The target is a DUF1905 domain-containing protein from the Patescibacteria group. Its binding site spans strands and loops, mixing aromatic and aliphatic side chains with charged ones.

Target sequence: MFIRSRSKIWLYSGDKAAWHFLTLSNVAAEKLKAAFKQPRRGWGSIPVIVQIGKSQWKTSVFPESKLGIFILPIKAKVRKVENIKHGRTVSFTIEVDRWK

Starting binder, a nanobody: QVQLQESGGGLVQAGGSLRLSCAASGSIFNIYSMGWYRQAPGKQRELVAAITNVDILYYANSVKGRFTISRDNAANTVYLQMNSLKPEDTAVYYCNVDILGGPPRFKGYWGQGTQVTVSS

Computed backbone of the complex, before any changes:
Amino acid sequence: MFIRSRSKIWLYSGDKAAWHFLTLSNVAAEKLKAAFKQPRRGWGSIPVIVQIGKSQWKTSVFPESKLGIFILPIKAKVRKVENIKHGRTVSFTIEVDRWK
Amino acid sequence: QVQLQESGGGLVQAGGSLRLSCAASGSIFNIYSMGWYRQAPGKQRELVAAITNVDILYYANSVKGRFTISRDNAANTVYLQMNSLKPEDTAVYYCNVDILGGPPRFKGYWGQGTQVTVSS
């Protein structure tokens, strides 16, 4: 099952390095939670396969527990290959990684 | 550190309106979400409304259609417009700001709270 979402890419500026994130829409987050089945101890990170344009890779989405939101880190290599710049809206698809 | 200054609470008749404000200052470059929680006596603190850095909105079912959250990024301020107030909205309202401190770690900051009292 492929879950589609769109998000404006946003920047986290840490002491050591900058990180780029996408945020799953509410609809996408609910679909992802349903596809991952029941949480055993609440919502931890969910292993996923992500696709943006031609790039596909395995990673995890990370929860913000108070709001039920998931954020998705994007590697620099993917951003370069897909020509993704800060502040742009990115369309992506997610699938639960069954091997995890 | 992050400091939060809340304002706009008070006493109002049922059916009335109030607007809460919360200004964030300090180490605010990585604000992920801003929002409002409330706690009535003897009850657990509950989410009222929140807005993320990419404008995703969250509302408790009990306030949908009556409350509107908004933010002013230039002032790092979040607002809660509360219309059609009911006695069950009586609570202390807390501003909450979540900052992404180190991925994927969130750090929450809370205001001191402002009392909202809705009389019959």

Numbering runs sequentially along each chain, not by an antibody scheme. All structures and binding effects are computed estimates, untested by experiment. Each round edits the working design, the best binder so far.

Problem 1. Classify the predicted effect of Y58F+L100Y as affinity-enhancing, affinity-reducing or neutral.

Solution. Affinity-reducing, by prediction, so both edits are dropped. Binder Tyr58 originally hydrogen-bonds to target Asn26, while binder Leu100 nestles among target Trp10, Tyr12, Phe21 and Ile71. A lost hydroxyl or a bulkier ring could be responsible, but the variant cannot be placed reliably.

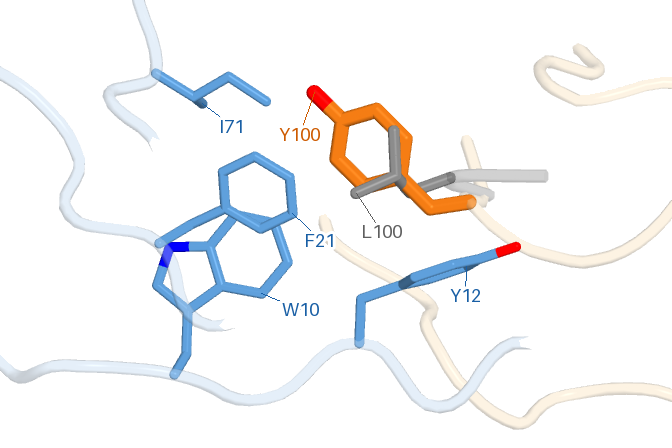
L100Y overlaid on the earlier pose, with the old side chain gray, the new one orange, and target Trp10, Tyr12, Phe21 and Ile71 blue. Dashes in these pictures mark polar contacts in a single prediction; the text goes by what most predictions agree on, which may be fewer bonds.

Problem 2. Y58A: keep or toss, binding-wise?

Solution. Toss; predicted binding worsens. The CDR2 tyrosine rests against target Asn26, Leu67 and Ile69. Alanine probably cannot span that surface, though its pose is uncertain.

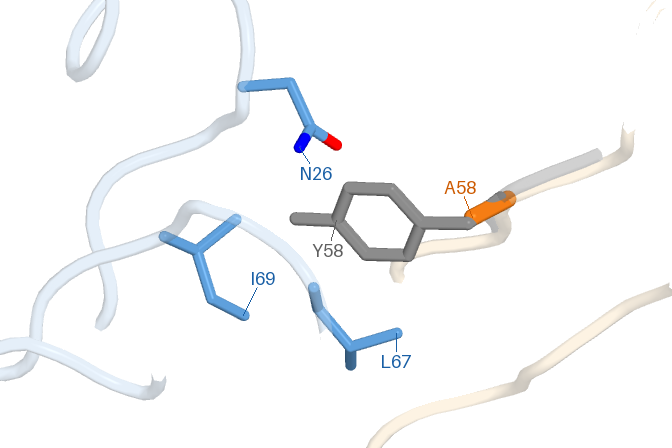
Y58A beside target Asn26, Leu67 and Ile69.

Problem 3. What consequence does G102A have for binding?

Solution. Modelled binding becomes weaker, so glycine stays. Its backbone, in CDR3, hydrogen-bonds to target Tyr12. A methyl group may disturb this version of the loop, but no dependable structure confirms that.

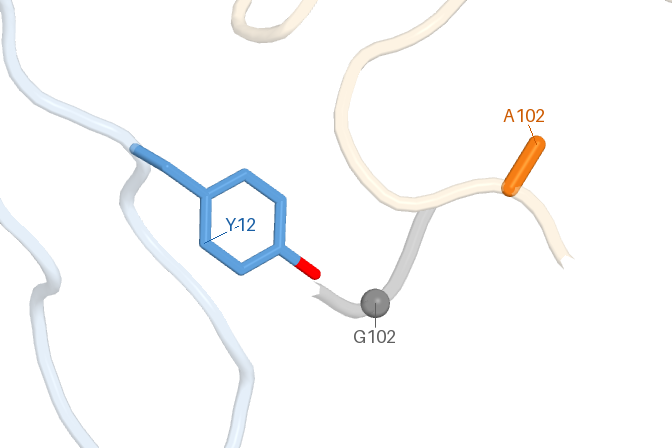
G102A overlaid on the earlier pose near target Tyr12.

Problem 4. Is the Y32R variant predicted to bind less well than the working design?

Solution. Yes, weaker binding is predicted, and the edit is discarded. The CDR1 tyrosine touches target Trp10, Glu64, Ile69 and Ile71. Arginine's placement is unresolved, but its charge plausibly suits this largely hydrophobic patch poorly, despite the glutamate.

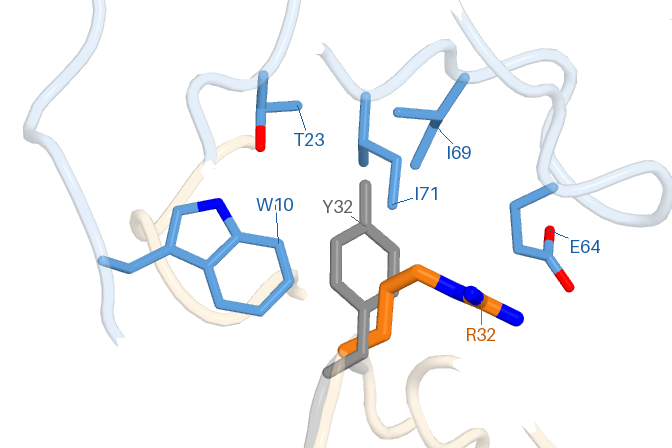
Y32R overlaid on the earlier pose among target Trp10, Glu64, Ile69 and Ile71.

Problem 5. Is complex formation favoured or disfavoured by D98Y?

Solution. Disfavoured in the model, so aspartate remains. It forms a salt bridge with target Lys66, although it also sits near the like-charged target Glu64. Losing that bridge without compensation may be the cost; the new contacts are unknown.

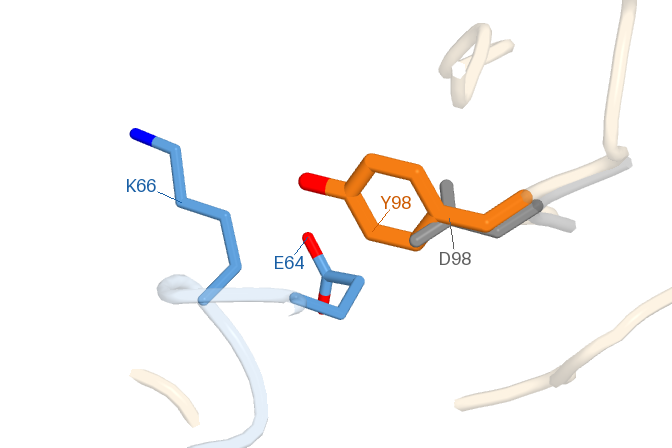
D98Y beside target Glu64 and Lys66.

Problem 6. Suppose someone swaps in N30Y+F106N. Is that an upgrade for binding?

Solution. No, a predicted downgrade, and neither edit is kept. Binder Asn30 hydrogen-bonds to the backbone of target Ser13, and binder Phe106 lies against target Glu64 and Ile71. Either the polar link or the ring's packing may suffer, but no trustworthy pose emerges.

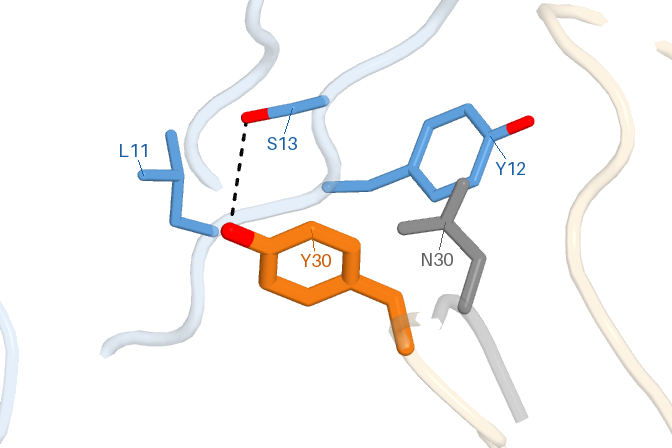
N30Y near target Leu11, Tyr12 and Ser13.

Problem 7. Classify the predicted effect of D98Q as affinity-enhancing, affinity-reducing or neutral.

Solution. Neutral, as computed, so the working design stands. Glutamine lies against target Glu64 and Lys66, and binder Phe106 gains contact with target Pro63. Relief from charge repulsion may offset the lost salt bridge.

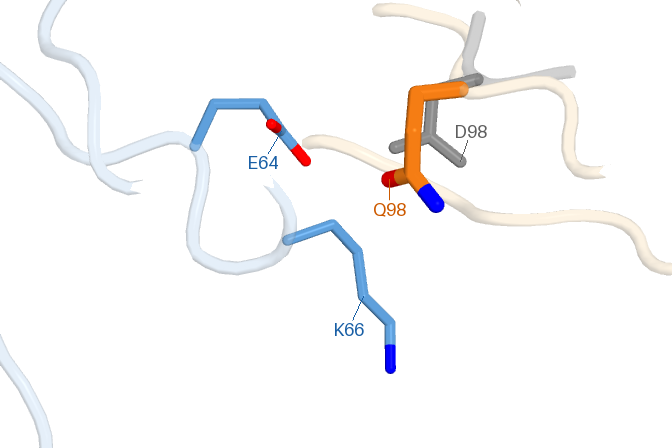
D98Q with target Glu64 and Lys66.

Problem 8. P103S+F106R: keep or toss?

Solution. Toss; binding is expected to worsen. Binder Pro103 meets target Tyr12, Trp19 and Phe21, while binder Phe106 covers target Glu64 and Ile71. Polar replacements probably sacrifice nonpolar packing, although the variant's arrangement is unclear.

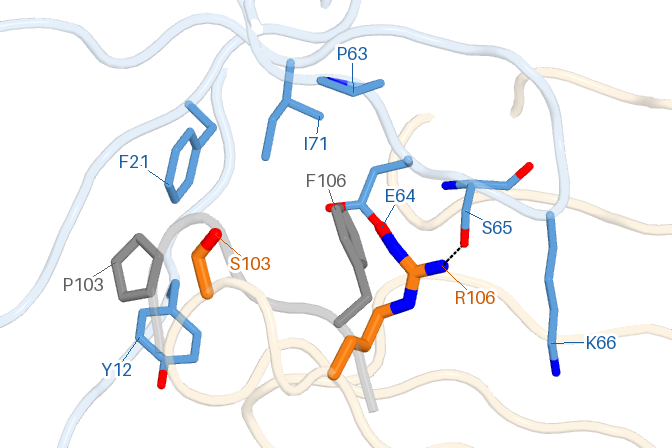
P103S+F106R near target Tyr12, Phe21, Glu64 and Ile71.

Problem 9. What does S33P do to binding?

Solution. Predicted binding weakens, so serine is retained. It only grazes target Leu67, and the variant lacks a reliable pose, so contacts explain little. Proline might distort the backbone beside binder Tyr32.

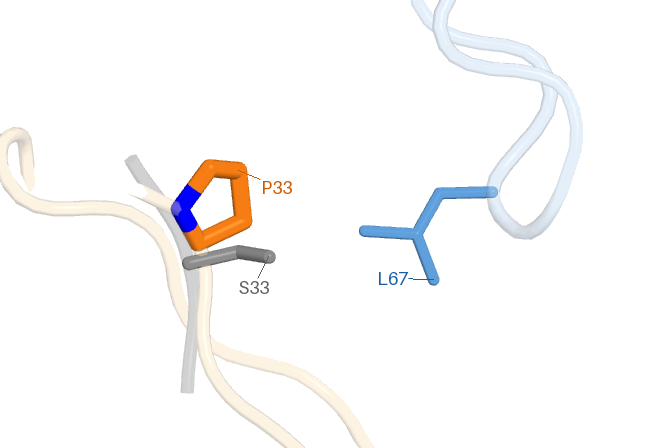
S33P overlaid on the earlier pose near target Leu67.

Problem 10. Is the N96G+G101T+F106M variant expected to bind less well than the working design?

Solution. Yes, weaker binding is expected, and the set is dropped. Glycine removes the side chain that hydrogen-bonds to target Lys66, and methionine replaces the ring against target Glu64 and Ile71. Threonine could preserve binder Gly101's backbone bond to target Tyr12. The pose is doubtful, and no single edit can be blamed.

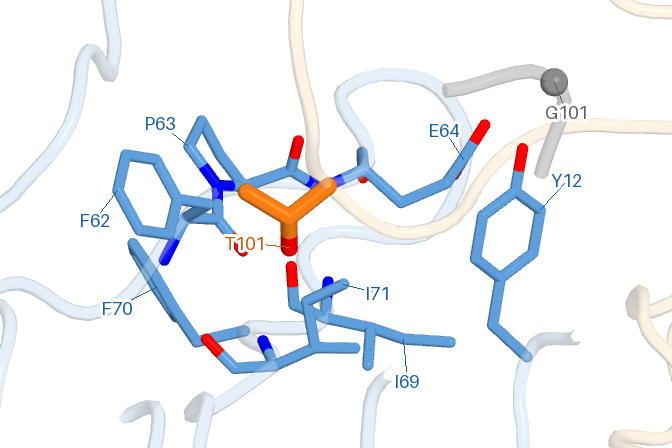
G101T overlaid on the earlier pose, with target Tyr12, Phe62, Glu64 and Ile71.

Problem 11. Is complex formation favoured or disfavoured by D98Y+G101T+P104F?

Solution. Favoured in the model, and this becomes the working design. Where binder Pro104 touches only target Phe62, phenylalanine also reaches Trp19, Phe21 and Pro73, while binder Leu100 and Pro103 lose touch with that Phe21. Binder Tyr98 trades the salt bridge for packing against target Lys66, and binder Thr101 keeps the backbone bond to target Tyr12. Since D98Y alone fares worse, fuller aromatic packing is a plausible explanation, though P104F is not isolated.

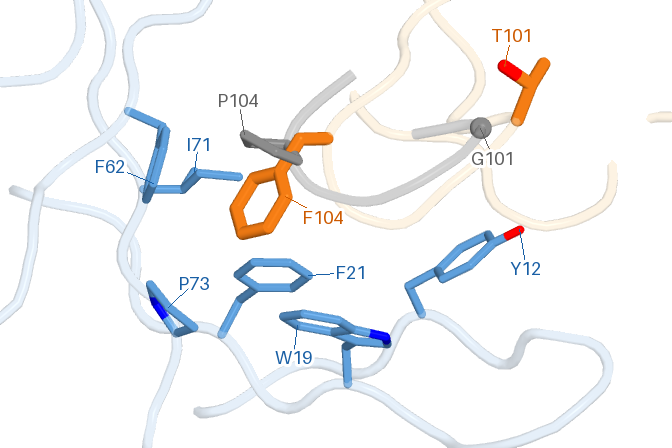
G101T+P104F with target Tyr12, Trp19, Phe21, Phe62 and Pro73.

Problem 12. Suppose someone swaps in N53P+Y98D+F104P. Is that an upgrade?

Solution. No, a large predicted downgrade, and it is rejected. Two edits are reversions, removing the rings against target Lys66 and the aromatic patch around target Phe21. The other puts proline where binder Asn53 meets target Trp10. Lost packing and a strained CDR2 could both contribute, but the complex cannot be modelled with confidence.

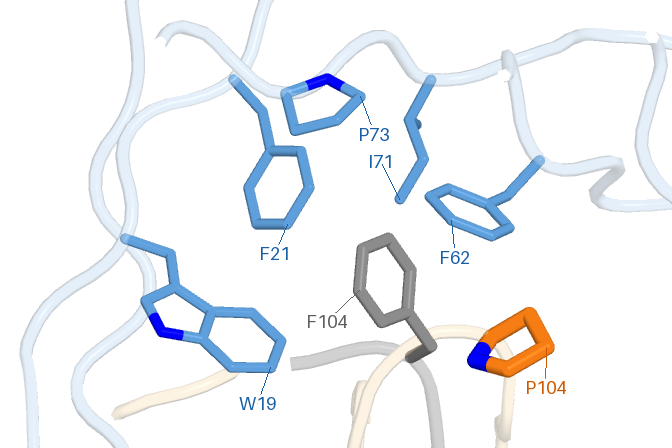
F104P among target Trp19, Phe21, Phe62 and Pro73.

Problem 13. Classify the predicted effect of N30K+L57F+F104L as affinity-enhancing, affinity-reducing or neutral.

Solution. Affinity-reducing, by prediction, so none carries forward. Binder Lys30 still touches target Tyr12, and binder Phe57 retains a backbone bond to target Asn26. Binder Leu104 contacts target Phe21, Phe62 and Ile71 but misses Trp19 and Pro73, suggesting that leucine fills this patch less well.

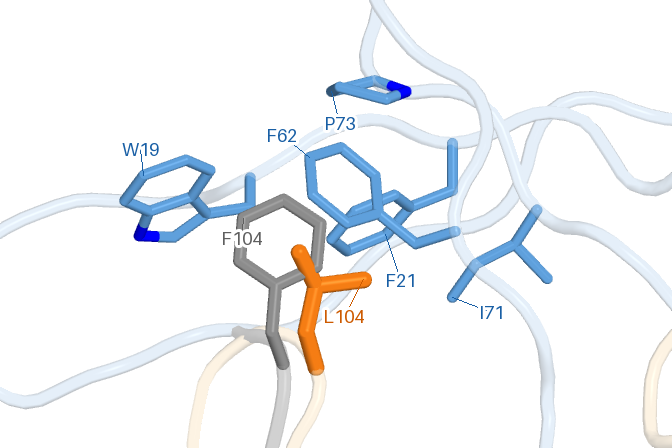
F104L among target Trp19, Phe21, Phe62, Ile71 and Pro73.

Problem 14. Y98F: keep or toss?

Solution. Either; computed binding is about the same, and tyrosine stays. Both rings lean on target Lys66, so the hydroxyl appears dispensable here.

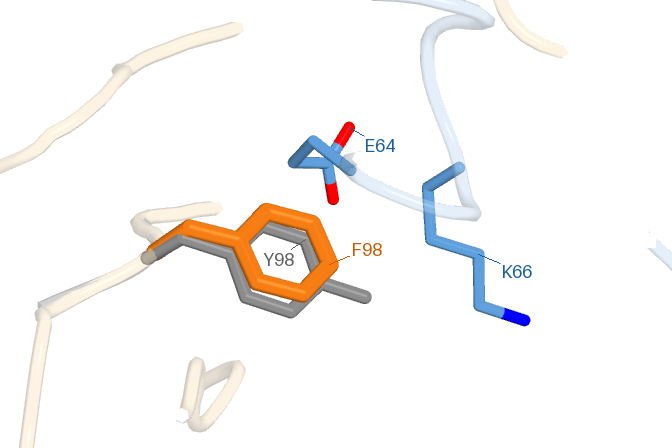
Y98F beside target Glu64 and Lys66.

Problem 15. What consequence does G108D have for binding?

Solution. Predicted binding becomes stronger, and the edit joins the working design. Glycine makes no lasting contact, whereas aspartate forms a salt bridge with target Lys66, which also gains a hydrogen bond from binder Tyr37. Pairing this charge apparently outweighs lost contacts with target Thr23, Leu67 and Ile71.

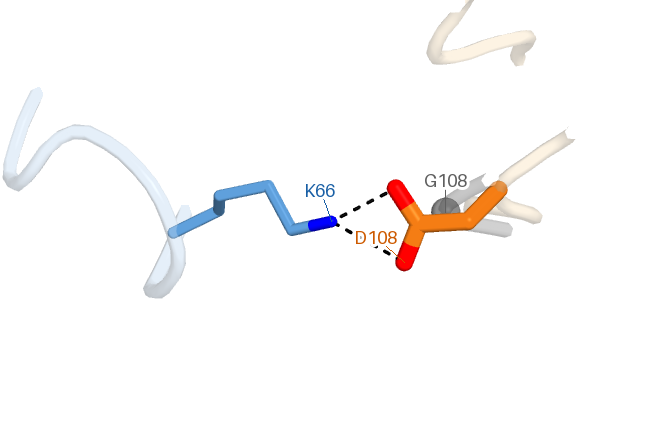
G108D with target Lys66.

Problem 16. Is the L100M+G102A variant predicted to bind less well than the working design?

Solution. No; better binding is predicted, and both edits carry forward. Methionine keeps leucine's contacts with target Trp10 and Tyr12 and adds Phe21, perhaps because its longer, flexible chain fits between the rings. Alanine, like glycine by this stage, merely brushes target Tyr12. The contacts point toward methionine, but the two effects are not separated.

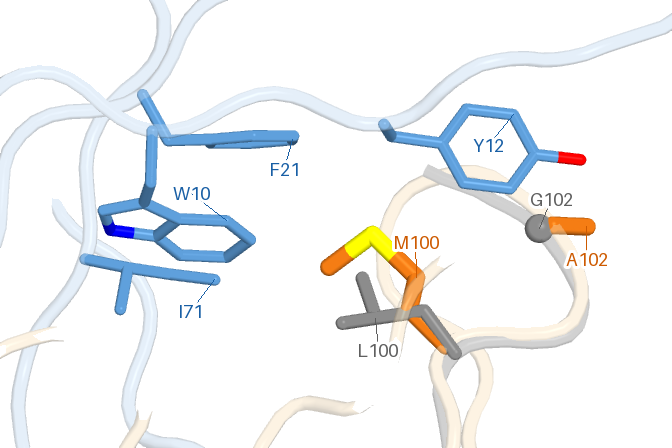
L100M+G102A near target Trp10, Tyr12, Phe21 and Ile71.

Problem 17. Is complex formation favoured or disfavoured by Y32F+I56T+F106Y?

Solution. Neither, in the model, so the working design stands. Binder Phe32 adds contacts with target Ile69 and Ile71, binder Thr56 gives up that Ile69, and binder Tyr106 stays against target Glu64. The gains and losses may cancel.

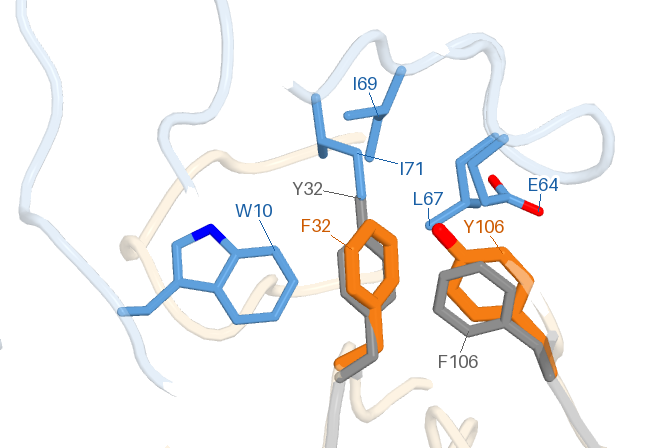
Y32F+F106Y with target Trp10, Glu64, Ile69 and Ile71.

Problem 18. Suppose someone swaps in F106Y alone. Is that an upgrade?

Solution. No, the prediction is more of a wash, and phenylalanine remains. Either ring rests on target Glu64. Binder Tyr98 gains a hydrogen bond to that glutamate without evident benefit.

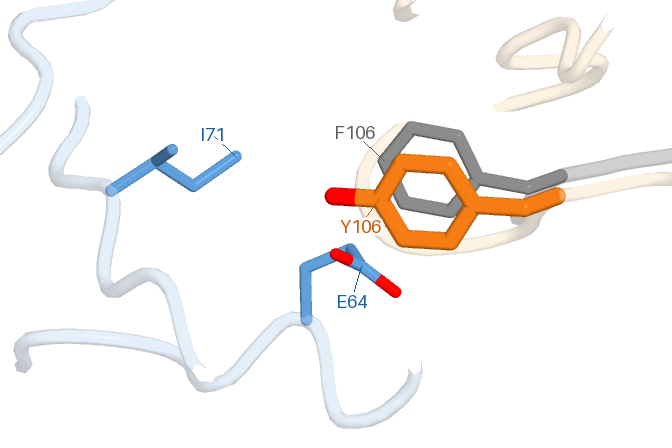
F106Y beside target Glu64 and Ile71.

Problem 19. Classify the predicted effect of K107R as affinity-enhancing, affinity-reducing or neutral.

Solution. Neutral, as computed, so lysine stays. Neither side chain steadily engages the target, and the charge is conserved, which probably explains the indifference.

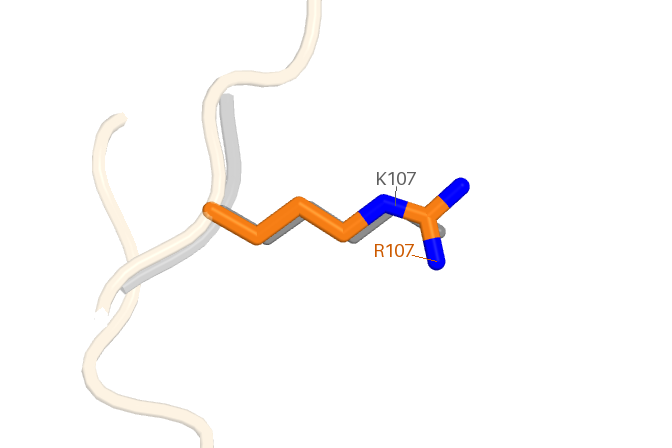
K107R, with no target residue close enough to draw.

The best design overall comes from round 16. It carries D98Y+L100M+G101T+G102A+P104F+G108D, all in CDR3, and is predicted to bind far better than the start, with a confidently modelled interface.

Final sequence: QVQLQESGGGLVQAGGSLRLSCAASGSIFNIYSMGWYRQAPGKQRELVAAITNVDILYYANSVKGRFTISRDNAANTVYLQMNSLKPEDTAVYYCNVYIMTAPFRFKDYWGQGTQVTVSS

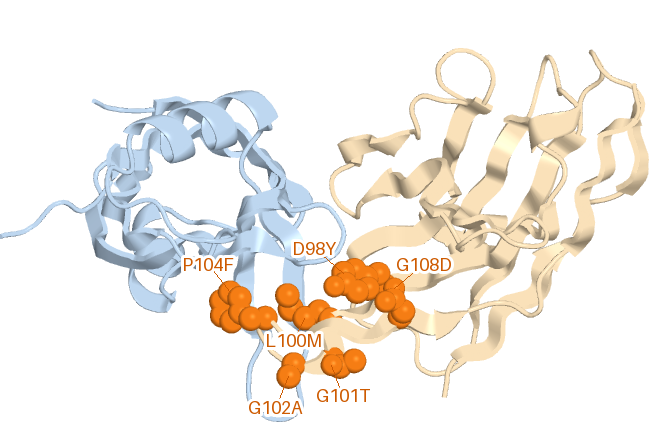
The final complex, with the target pale blue, the binder pale orange and the changed side chains as orange spheres.

The predictions favour a binder that covers the target's aromatic strands with nonpolar side chains. Binder Phe104 spans target Trp19, Phe21, Phe62, Ile71 and Pro73, with binder Met100 and Pro103 covering neighbouring rings and the backbone at 101 bonding to target Tyr12. They also favour surrounding target Lys66 with an acid at binder position 108, hydrogen-bond partners at 37 and 96, and, in this loop, either aromatic ring tried at 98.

Binder positions 32 and 106 appear to accept tyrosine or phenylalanine, and 58 is best left as tyrosine. The predictions discourage arginine at 32, alanine at 58 and proline at 33, as well as the combinations that remove the ring at 104 or 106. Context matters too: D98Y and G102A each weaken predicted binding alone in the starting design, yet both belong to combinations that strengthen it.